# An antibody Fv against the toxin CcdB from Sulfitobacter

Target, CcdB: MSKYNLHPTQVEGEYLLDVQTDLLDVQSTRMMVPVLPQAAVPNAVRSLHPAFDMDGKMFVMATHLMGAVPKAALRPPIRNFAEHGDQITRALDFLFQGY

Starting Fv: VH: QVQLQQSDAELVKPGASVKISCKASGYTFTDYAMHWAKQKPEQGLEWIGYIVPKDGSTKYNEKFKGKATLTADKSSSTAYMQLNSLTSEDSAVYFCKRDDLRHWGQGTTLTVSS VL: DIQMTQSPASLSVSVGETVTITCRASENLYNLVAWYQQKQGKSPQLLVYAASNLADGVPSRFSGSGSGTQYSLKINSLQSEDFGSYYCQHTPLLVLTFGGGTRLEIK

In silico complex, binder last:
């Protein structure tokens, strides 16, 4: 199960969140959203940039920075955000539909 | 200890091709993408692209499409960059860089001279 | 495409002086900025990551700061080993973008 996996990057404290359906897992890429420390996104829009507590630190889904990343280039995931799926889906709906 | 060992300096004629190697050791080669960068004398760094050794996926800076071809050999843990149709503008130091913040190869100097 | 402009392009200074190098971007970099030092004939070495975090083993006279579209590297009380070139870097979704570099020379 790849959807909602949270992948670390080369930068400590930066992550990539997989927001792509598992029904499209045959493609070579996954649609990823940067998840950044809250301080890096000071003008966050609550509906677009949901915040998550990870081990006592606050992180923000930078939904507008979404992009495709080759699956083979992703580091192993450290957790899965399925428990936040409704929040994530609302942010994606806001990005694409405005509501 | 992570090491990226690049091939020796090259002196080549205009119009030729060259293949620069970057041999990785001290980590699992297929776990990280490998970047390549160009640095002309007294100038800045330019990103060329990356290769993902696990499946051969590549991404290129548009400026280097058709100029550079990136490949990887998993059995020898070696990444390669081929540069085609060389001109004096290709004279530079070329670096491989693991997809992390710290690990660079030592650089390979390419001189294109008639 | 993100454009990154470093200033100054070169600088002549004396040992003991304080230097500030600036990296400006065409859009918000979300603090995903690294700074590298490169000595002549050597590969770049990491100084700062995530805009303000000092890499292990880097002297405390180096510091990074900034947010949004402007980031700075500061060198307090310059030492002779600090002369060389400096680069900022941004890496969105595995793509690398470098600033144009700053050459720091002995006056």

The site combined a largely nonpolar surface (target L16, L36, V41, L65, V69, P70, A72 and A73) with more polar loops carrying Q10, E12, E14, H64 and R75. At the start, the antibody's CDR-H2 covered target P70, A72 and A73, while CDR-H3 reached Q10, V11 and R75. CDR-L1 lay against target L36, V41, H64 and L65, and CDR-L3 crossed the strand bearing G67 and V69.

Binding was never measured; every structure and outcome here was computed. Residues are numbered sequentially along each chain. Each candidate was made from the parent, the best design up to that point, and its edits were kept only if it replaced that parent.

## The loops around target Q10 and R75

The first candidate carried heavy-chain D100R + light-chain Y30E + light-chain Y49V. Its predicted grip was greatly loosened. Light-chain Y30 had nestled among target L36, V41, H64 and L65, hydrogen-bonding to H64, whereas the other two residues had only grazed the target. The candidate could not be placed reliably, and no single edit could be blamed.

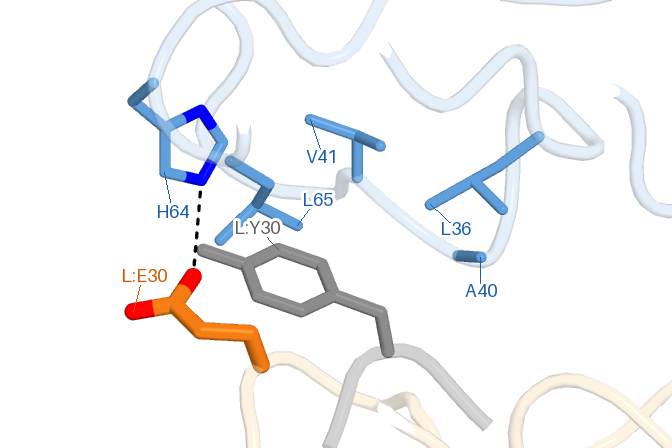
Light-chain Y30E beside target L36, V41, H64 and L65, with the old side chain gray, the new one orange and the target's residues blue. These views use one predicted model apiece and draw its polar contacts as dashes; the text follows the consensus of the predictions, so the two can differ.

Heavy-chain Y32E + D99E was expected to weaken binding. Position 32 lost its faint contact with target R75, while position 99 exchanged a backbone hydrogen bond to R75 for a salt bridge. An exposed charge pair may scarcely repay the cost of shedding water, though the two edits were not separated.

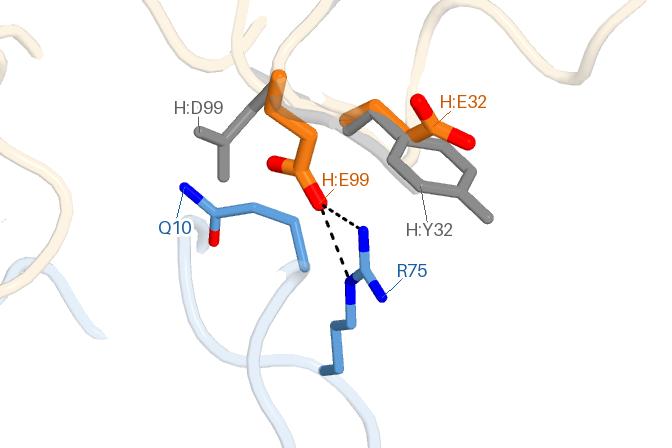
Heavy-chain Y32E + D99E near target Q10 and R75.

Light-chain N53K left the modelled hold tighter, and this candidate became the parent. The asparagine had made no lasting contact; the lysine just reached target E12, plausibly adding electrostatic attraction. Light-chain Y49 also settled against target V11, while light-chain L32 drew away from target L36.

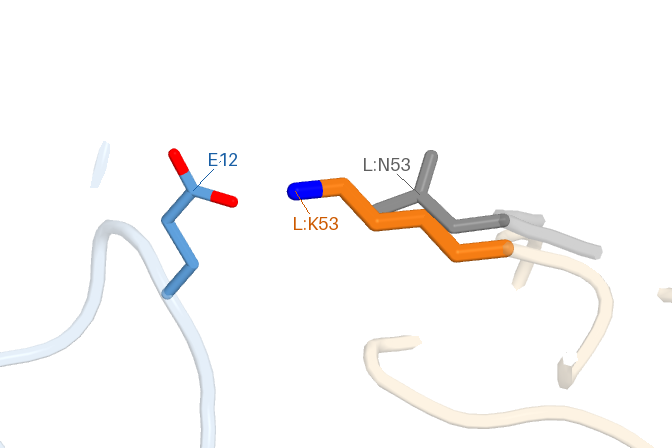
Light-chain N53K near target E12.

Heavy-chain L101P was classed as reducing predicted affinity. The leucine had rested on target Q10 and V11, but proline merely brushed Q10. Light-chain Y49 also left V11, so uncovering this loop probably cost more than light-chain L32 recovered by returning to target L36.

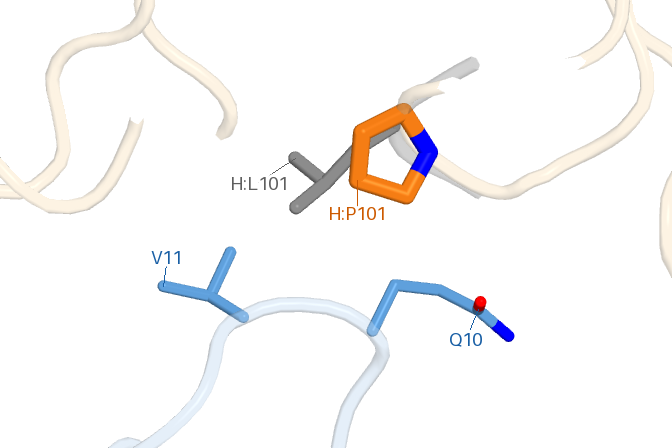
Heavy-chain L101P beside target Q10 and V11.

## The surface under CDR-L1 and CDR-L3

The candidate with heavy-chain R102K + light-chain T91Y outperformed the parent in predicted binding and replaced it. Where threonine had skimmed target Q10, tyrosine lay against V11 and E14 and hydrogen-bonded to E14. Light-chain K53 gained a hydrogen bond to the target's E12 backbone, though light-chain L93 left target V69. Heavy-chain position 102 had no stable contact before or after, but its contribution could not be excluded.

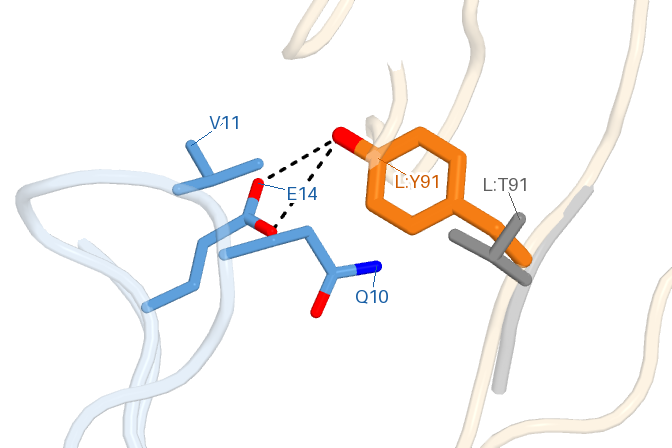
Light-chain T91Y with target Q10, V11 and E14.

The parent was next altered by heavy-chain D55I + heavy-chain L101N + light-chain Y30F. Its computed grip became far looser. The edits changed residues that had touched target A72, Q10 and V11 and removed the tyrosine hydroxyl beside H64. With no trustworthy arrangement of the complex, the cause remained unresolved.

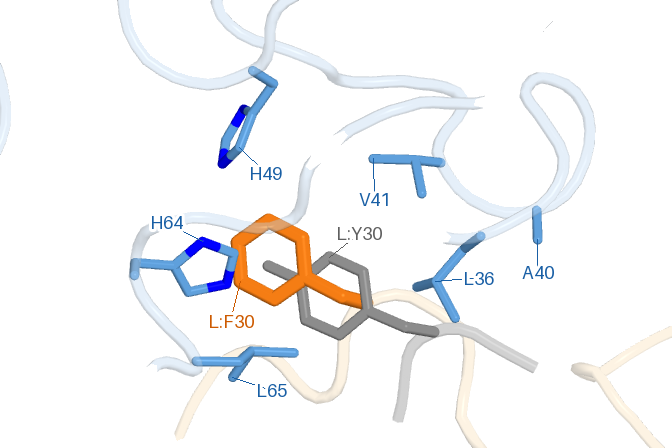
Light-chain Y30F among target L36, V41, H64 and L65.

Light-chain L32E left the predicted hold looser. The leucine had leaned on target E14, and glutamate put a second negative charge there. Repulsion was the likely cause, and light-chain Y91 lost both its packing and its hydrogen bond with E14.

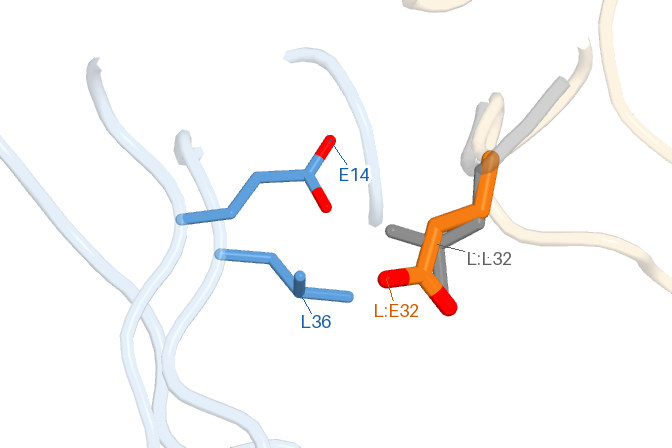
Light-chain L32E with target E14 and L36.

Heavy-chain A33P + light-chain Y91N + light-chain L94F was predicted to enhance affinity, and all three edits were carried forward. The proline gave position 33 a contact with target A73, and the phenylalanine covered V69 and A73, which leucine had hardly reached. The asparagine gave up the tyrosine's contacts with target V11 and E14 for a light touch on Q10. Better nonpolar coverage may have outweighed that loss, but no edit was isolated.

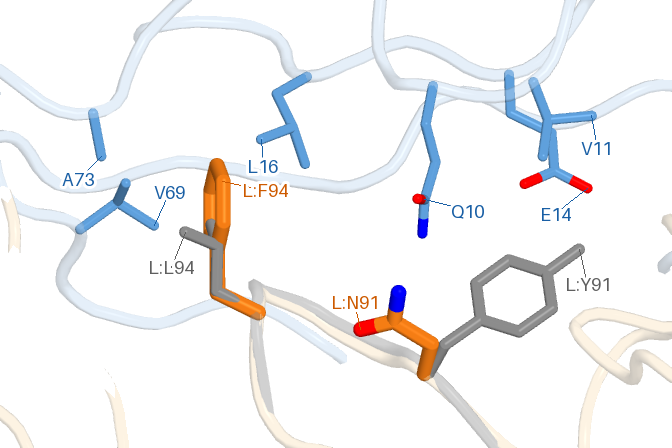
Light-chain Y91N + L94F with target Q10, V11, E14, L16, V69 and A73.

The light-chain Y30S candidate fell far short of the parent in modelled binding. Serine only skirted target L36, V41, H64 and L65 and lost the hydrogen bond to H64. It was probably too short for this spot, and new contacts from light-chain L32 and L93 did not compensate.

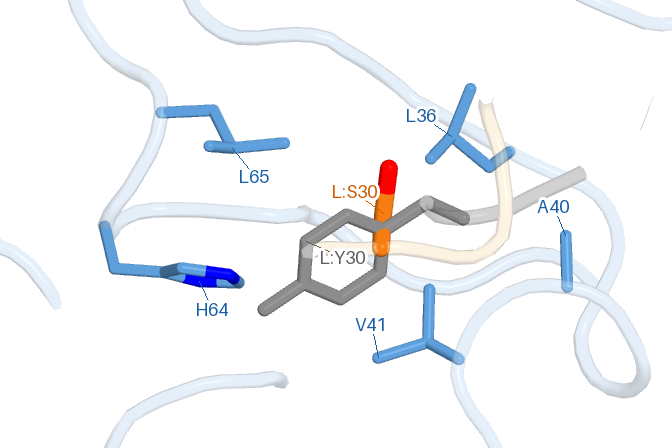
Light-chain Y30S among target L36, A40, V41, H64 and L65.

## The target's V69 patch and V11 loop

Heavy-chain S57K + light-chain N31H + light-chain F94Q greatly loosened the predicted grip. The original residues had met target P70, A40 and the V69–A73 patch, respectively; the candidate had no dependable placement. A polar glutamine might suit that nonpolar patch poorly, but either accompanying edit could have been responsible.

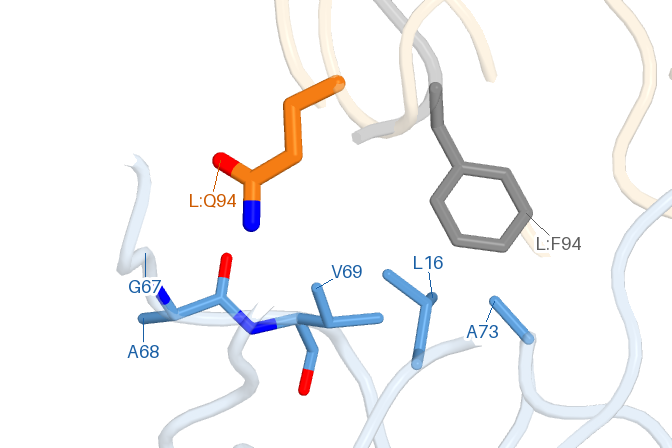
Light-chain F94Q, overlaid on the parent's pose, with target L16, V69 and A73.

Light-chain F94W was expected to weaken binding sharply. Tryptophan kept the contacts with target V69 and A73 and added L16, so the local contacts did not explain the result. Light-chain Y49 lost target V11, suggesting that the larger ring shifted the fit elsewhere.

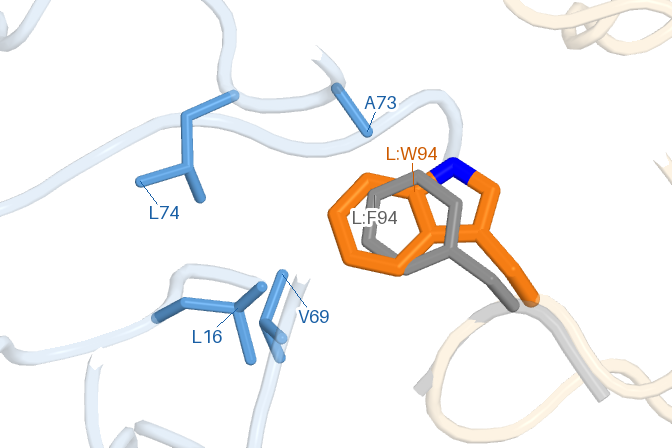
Light-chain F94W with target L16, V69, A73 and L74.

Heavy-chain L101P, tried again on the newer parent, left the computed hold about as it was. Proline gave up leucine's packing and backbone hydrogen bond with target Q10, and light-chain L93 left target L16. This time, however, proline retained V11 while heavy-chain Y32 and D100 closed on Q10. That compensation may explain why the same edit fared differently.

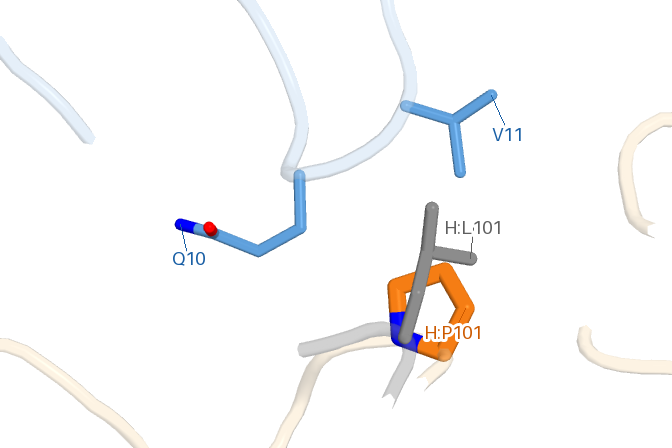
Heavy-chain L101P with target Q10 and V11.

Heavy-chain L101F + light-chain Y30F + light-chain A50V was classed as strongly reducing predicted affinity. Light-chain F30 kept the tyrosine's neighbours but not its hydrogen bond to target H64, and heavy-chain F101 lost target Q10, including the backbone hydrogen bond. Both F101 and light-chain V50 pressed on target V11, which alanine had only grazed, while light-chain Y49 left it. Lost hydrogen bonds and crowding were both plausible causes.

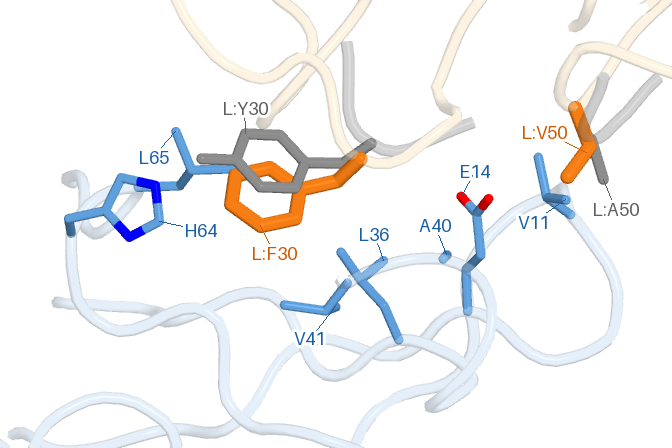
Light-chain Y30F + A50V with target V11, E14, L36, V41, H64 and L65.

In predicted binding, heavy-chain Y32Q + heavy-chain S57N + light-chain F94Y badly underperformed the parent. The old residues had brushed target R75, met P70 and covered V69 and A73, respectively. A hydroxyl on that last, nonpolar patch might be costly, but no reliable complex emerged to show it, and the other edits could have mattered.

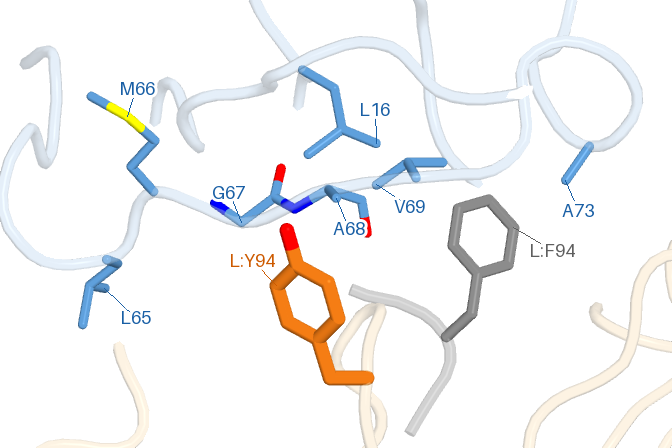
Light-chain F94Y, overlaid on the parent's pose, with target L16, G67, V69 and A73.

The parent was then altered by light-chain N91L. Its modelled grip loosened greatly. A marginal contact with target Q10 became a marginal one with V11, which alone explained little. The effect may have been indirect, since light-chain Y49 lost target V11 and light-chain L93 lost target G67.

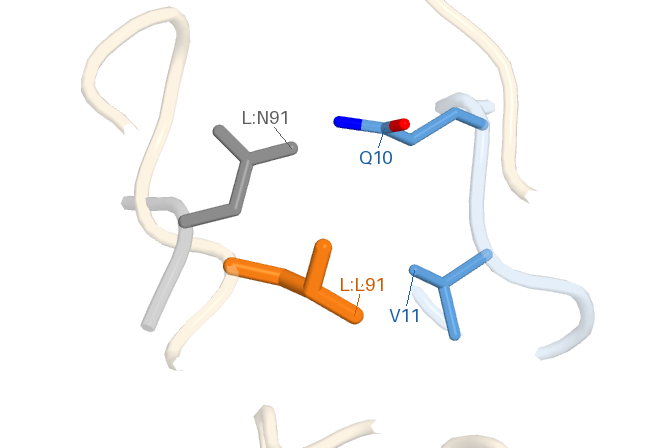
Light-chain N91L near target Q10 and V11.

## The surface around target L65

Light-chain P92L was expected to improve binding, and it passed into the parent. Proline had made no persistent contact, whereas leucine reached target L65, probably burying more nonpolar surface. Heavy-chain D99 also gained a hydrogen bond to target Q10.

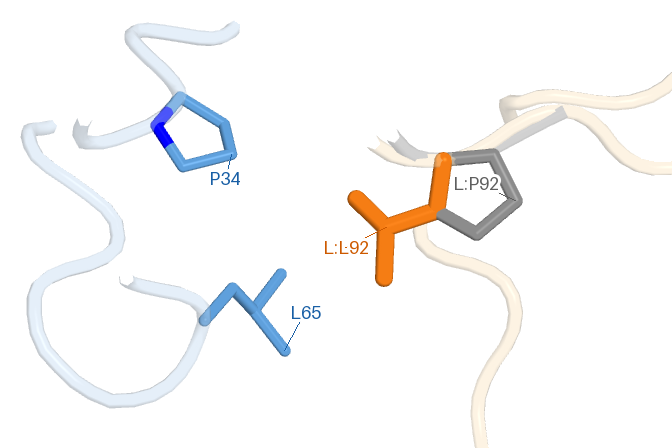
Light-chain P92L near target P34 and L65.

Light-chain Y30E + F94L left the predicted hold roughly unchanged, and the parent stayed. Glutamate no longer covered target V41 but still lay against L36 and L65 and hydrogen-bonded to H64, perhaps preserving what mattered most at position 30. Leucine lost target L16 and scarcely reached V69 and A73, and heavy-chain D99 lost its bond to Q10. The contacts did not explain why these losses cost so little.

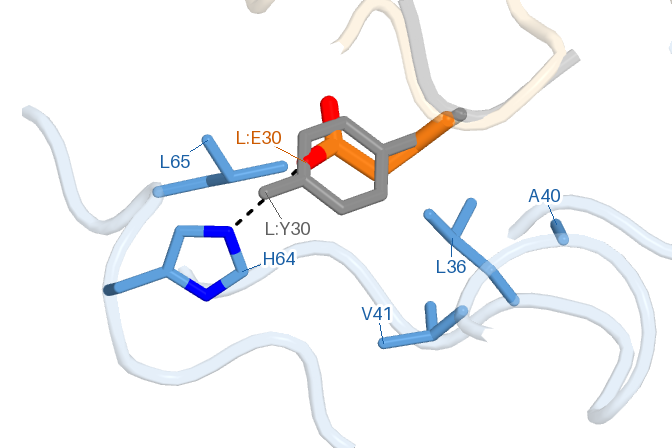
Light-chain Y30E among target L36, A40, V41, H64 and L65.

The light-chain L93W candidate trailed the parent in computed binding. Tryptophan kept leucine's contacts with target L16, G67 and V69, added M32, V33, P34 and M66, and hydrogen-bonded to the L65 backbone. However, heavy-chain Y50 and S57 came off target P70, and heavy-chain D99 lost its bond to Q10. The bulky ring seemed to gain locally at the heavy chain's expense.

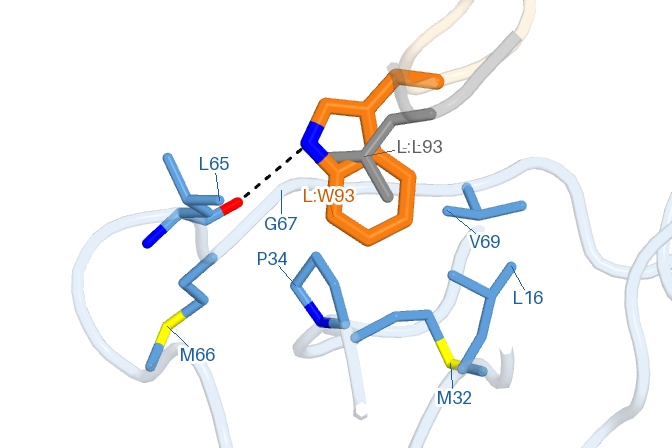
Light-chain L93W with target L16, M32, P34, L65, M66, G67 and V69.

## The interface as a whole

The best design was the light-chain P92L candidate, predicted to bind far better than the start. In all, it carried heavy-chain A33P + R102K and light-chain N53K + T91N + P92L + L94F.

Final Fv: VH: QVQLQQSDAELVKPGASVKISCKASGYTFTDYPMHWAKQKPEQGLEWIGYIVPKDGSTKYNEKFKGKATLTADKSSSTAYMQLNSLTSEDSAVYFCKRDDLKHWGQGTTLTVSS VL: DIQMTQSPASLSVSVGETVTITCRASENLYNLVAWYQQKQGKSPQLLVYAASKLADGVPSRFSGSGSGTQYSLKINSLQSEDFGSYYCQHNLLFVLTFGGGTRLEIK

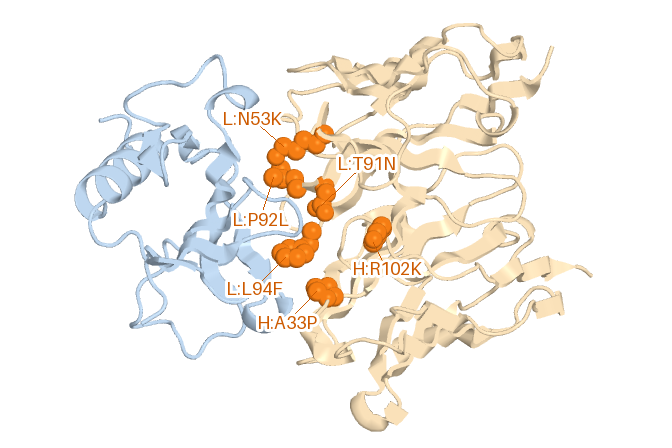
The whole final complex, with the target pale blue, the binder pale orange and the side chains that differ from the start as orange spheres.

The predictions favored nonpolar side chains of suitable size over the target's nonpolar surface: leucine at light-chain 92 against target L65, leucine at 93 along G67 and V69, and phenylalanine at 94 over L16, V69 and A73, although leucine there was tolerated in one combination. Heavy-chain P33 and CDR-H2 completed the cover of target P70, A72 and A73.

At light-chain 30, they favored a side chain long enough to lie against target L36 and L65 and hydrogen-bond to H64. Tyrosine did so, as did glutamate in one of its two combinations. Along the target's Q10–E14 loop, they favored lysine at light-chain 53, an uncharged residue at light-chain 32, asparagine over leucine at light-chain 91, and continued cover of Q10 and V11 by heavy-chain L101 and light-chain Y49.

They disfavored a negative charge beside target E14, a very short side chain at light-chain 30, and tryptophan at light-chain 93 or 94, where extra local contacts came with losses elsewhere in the interface.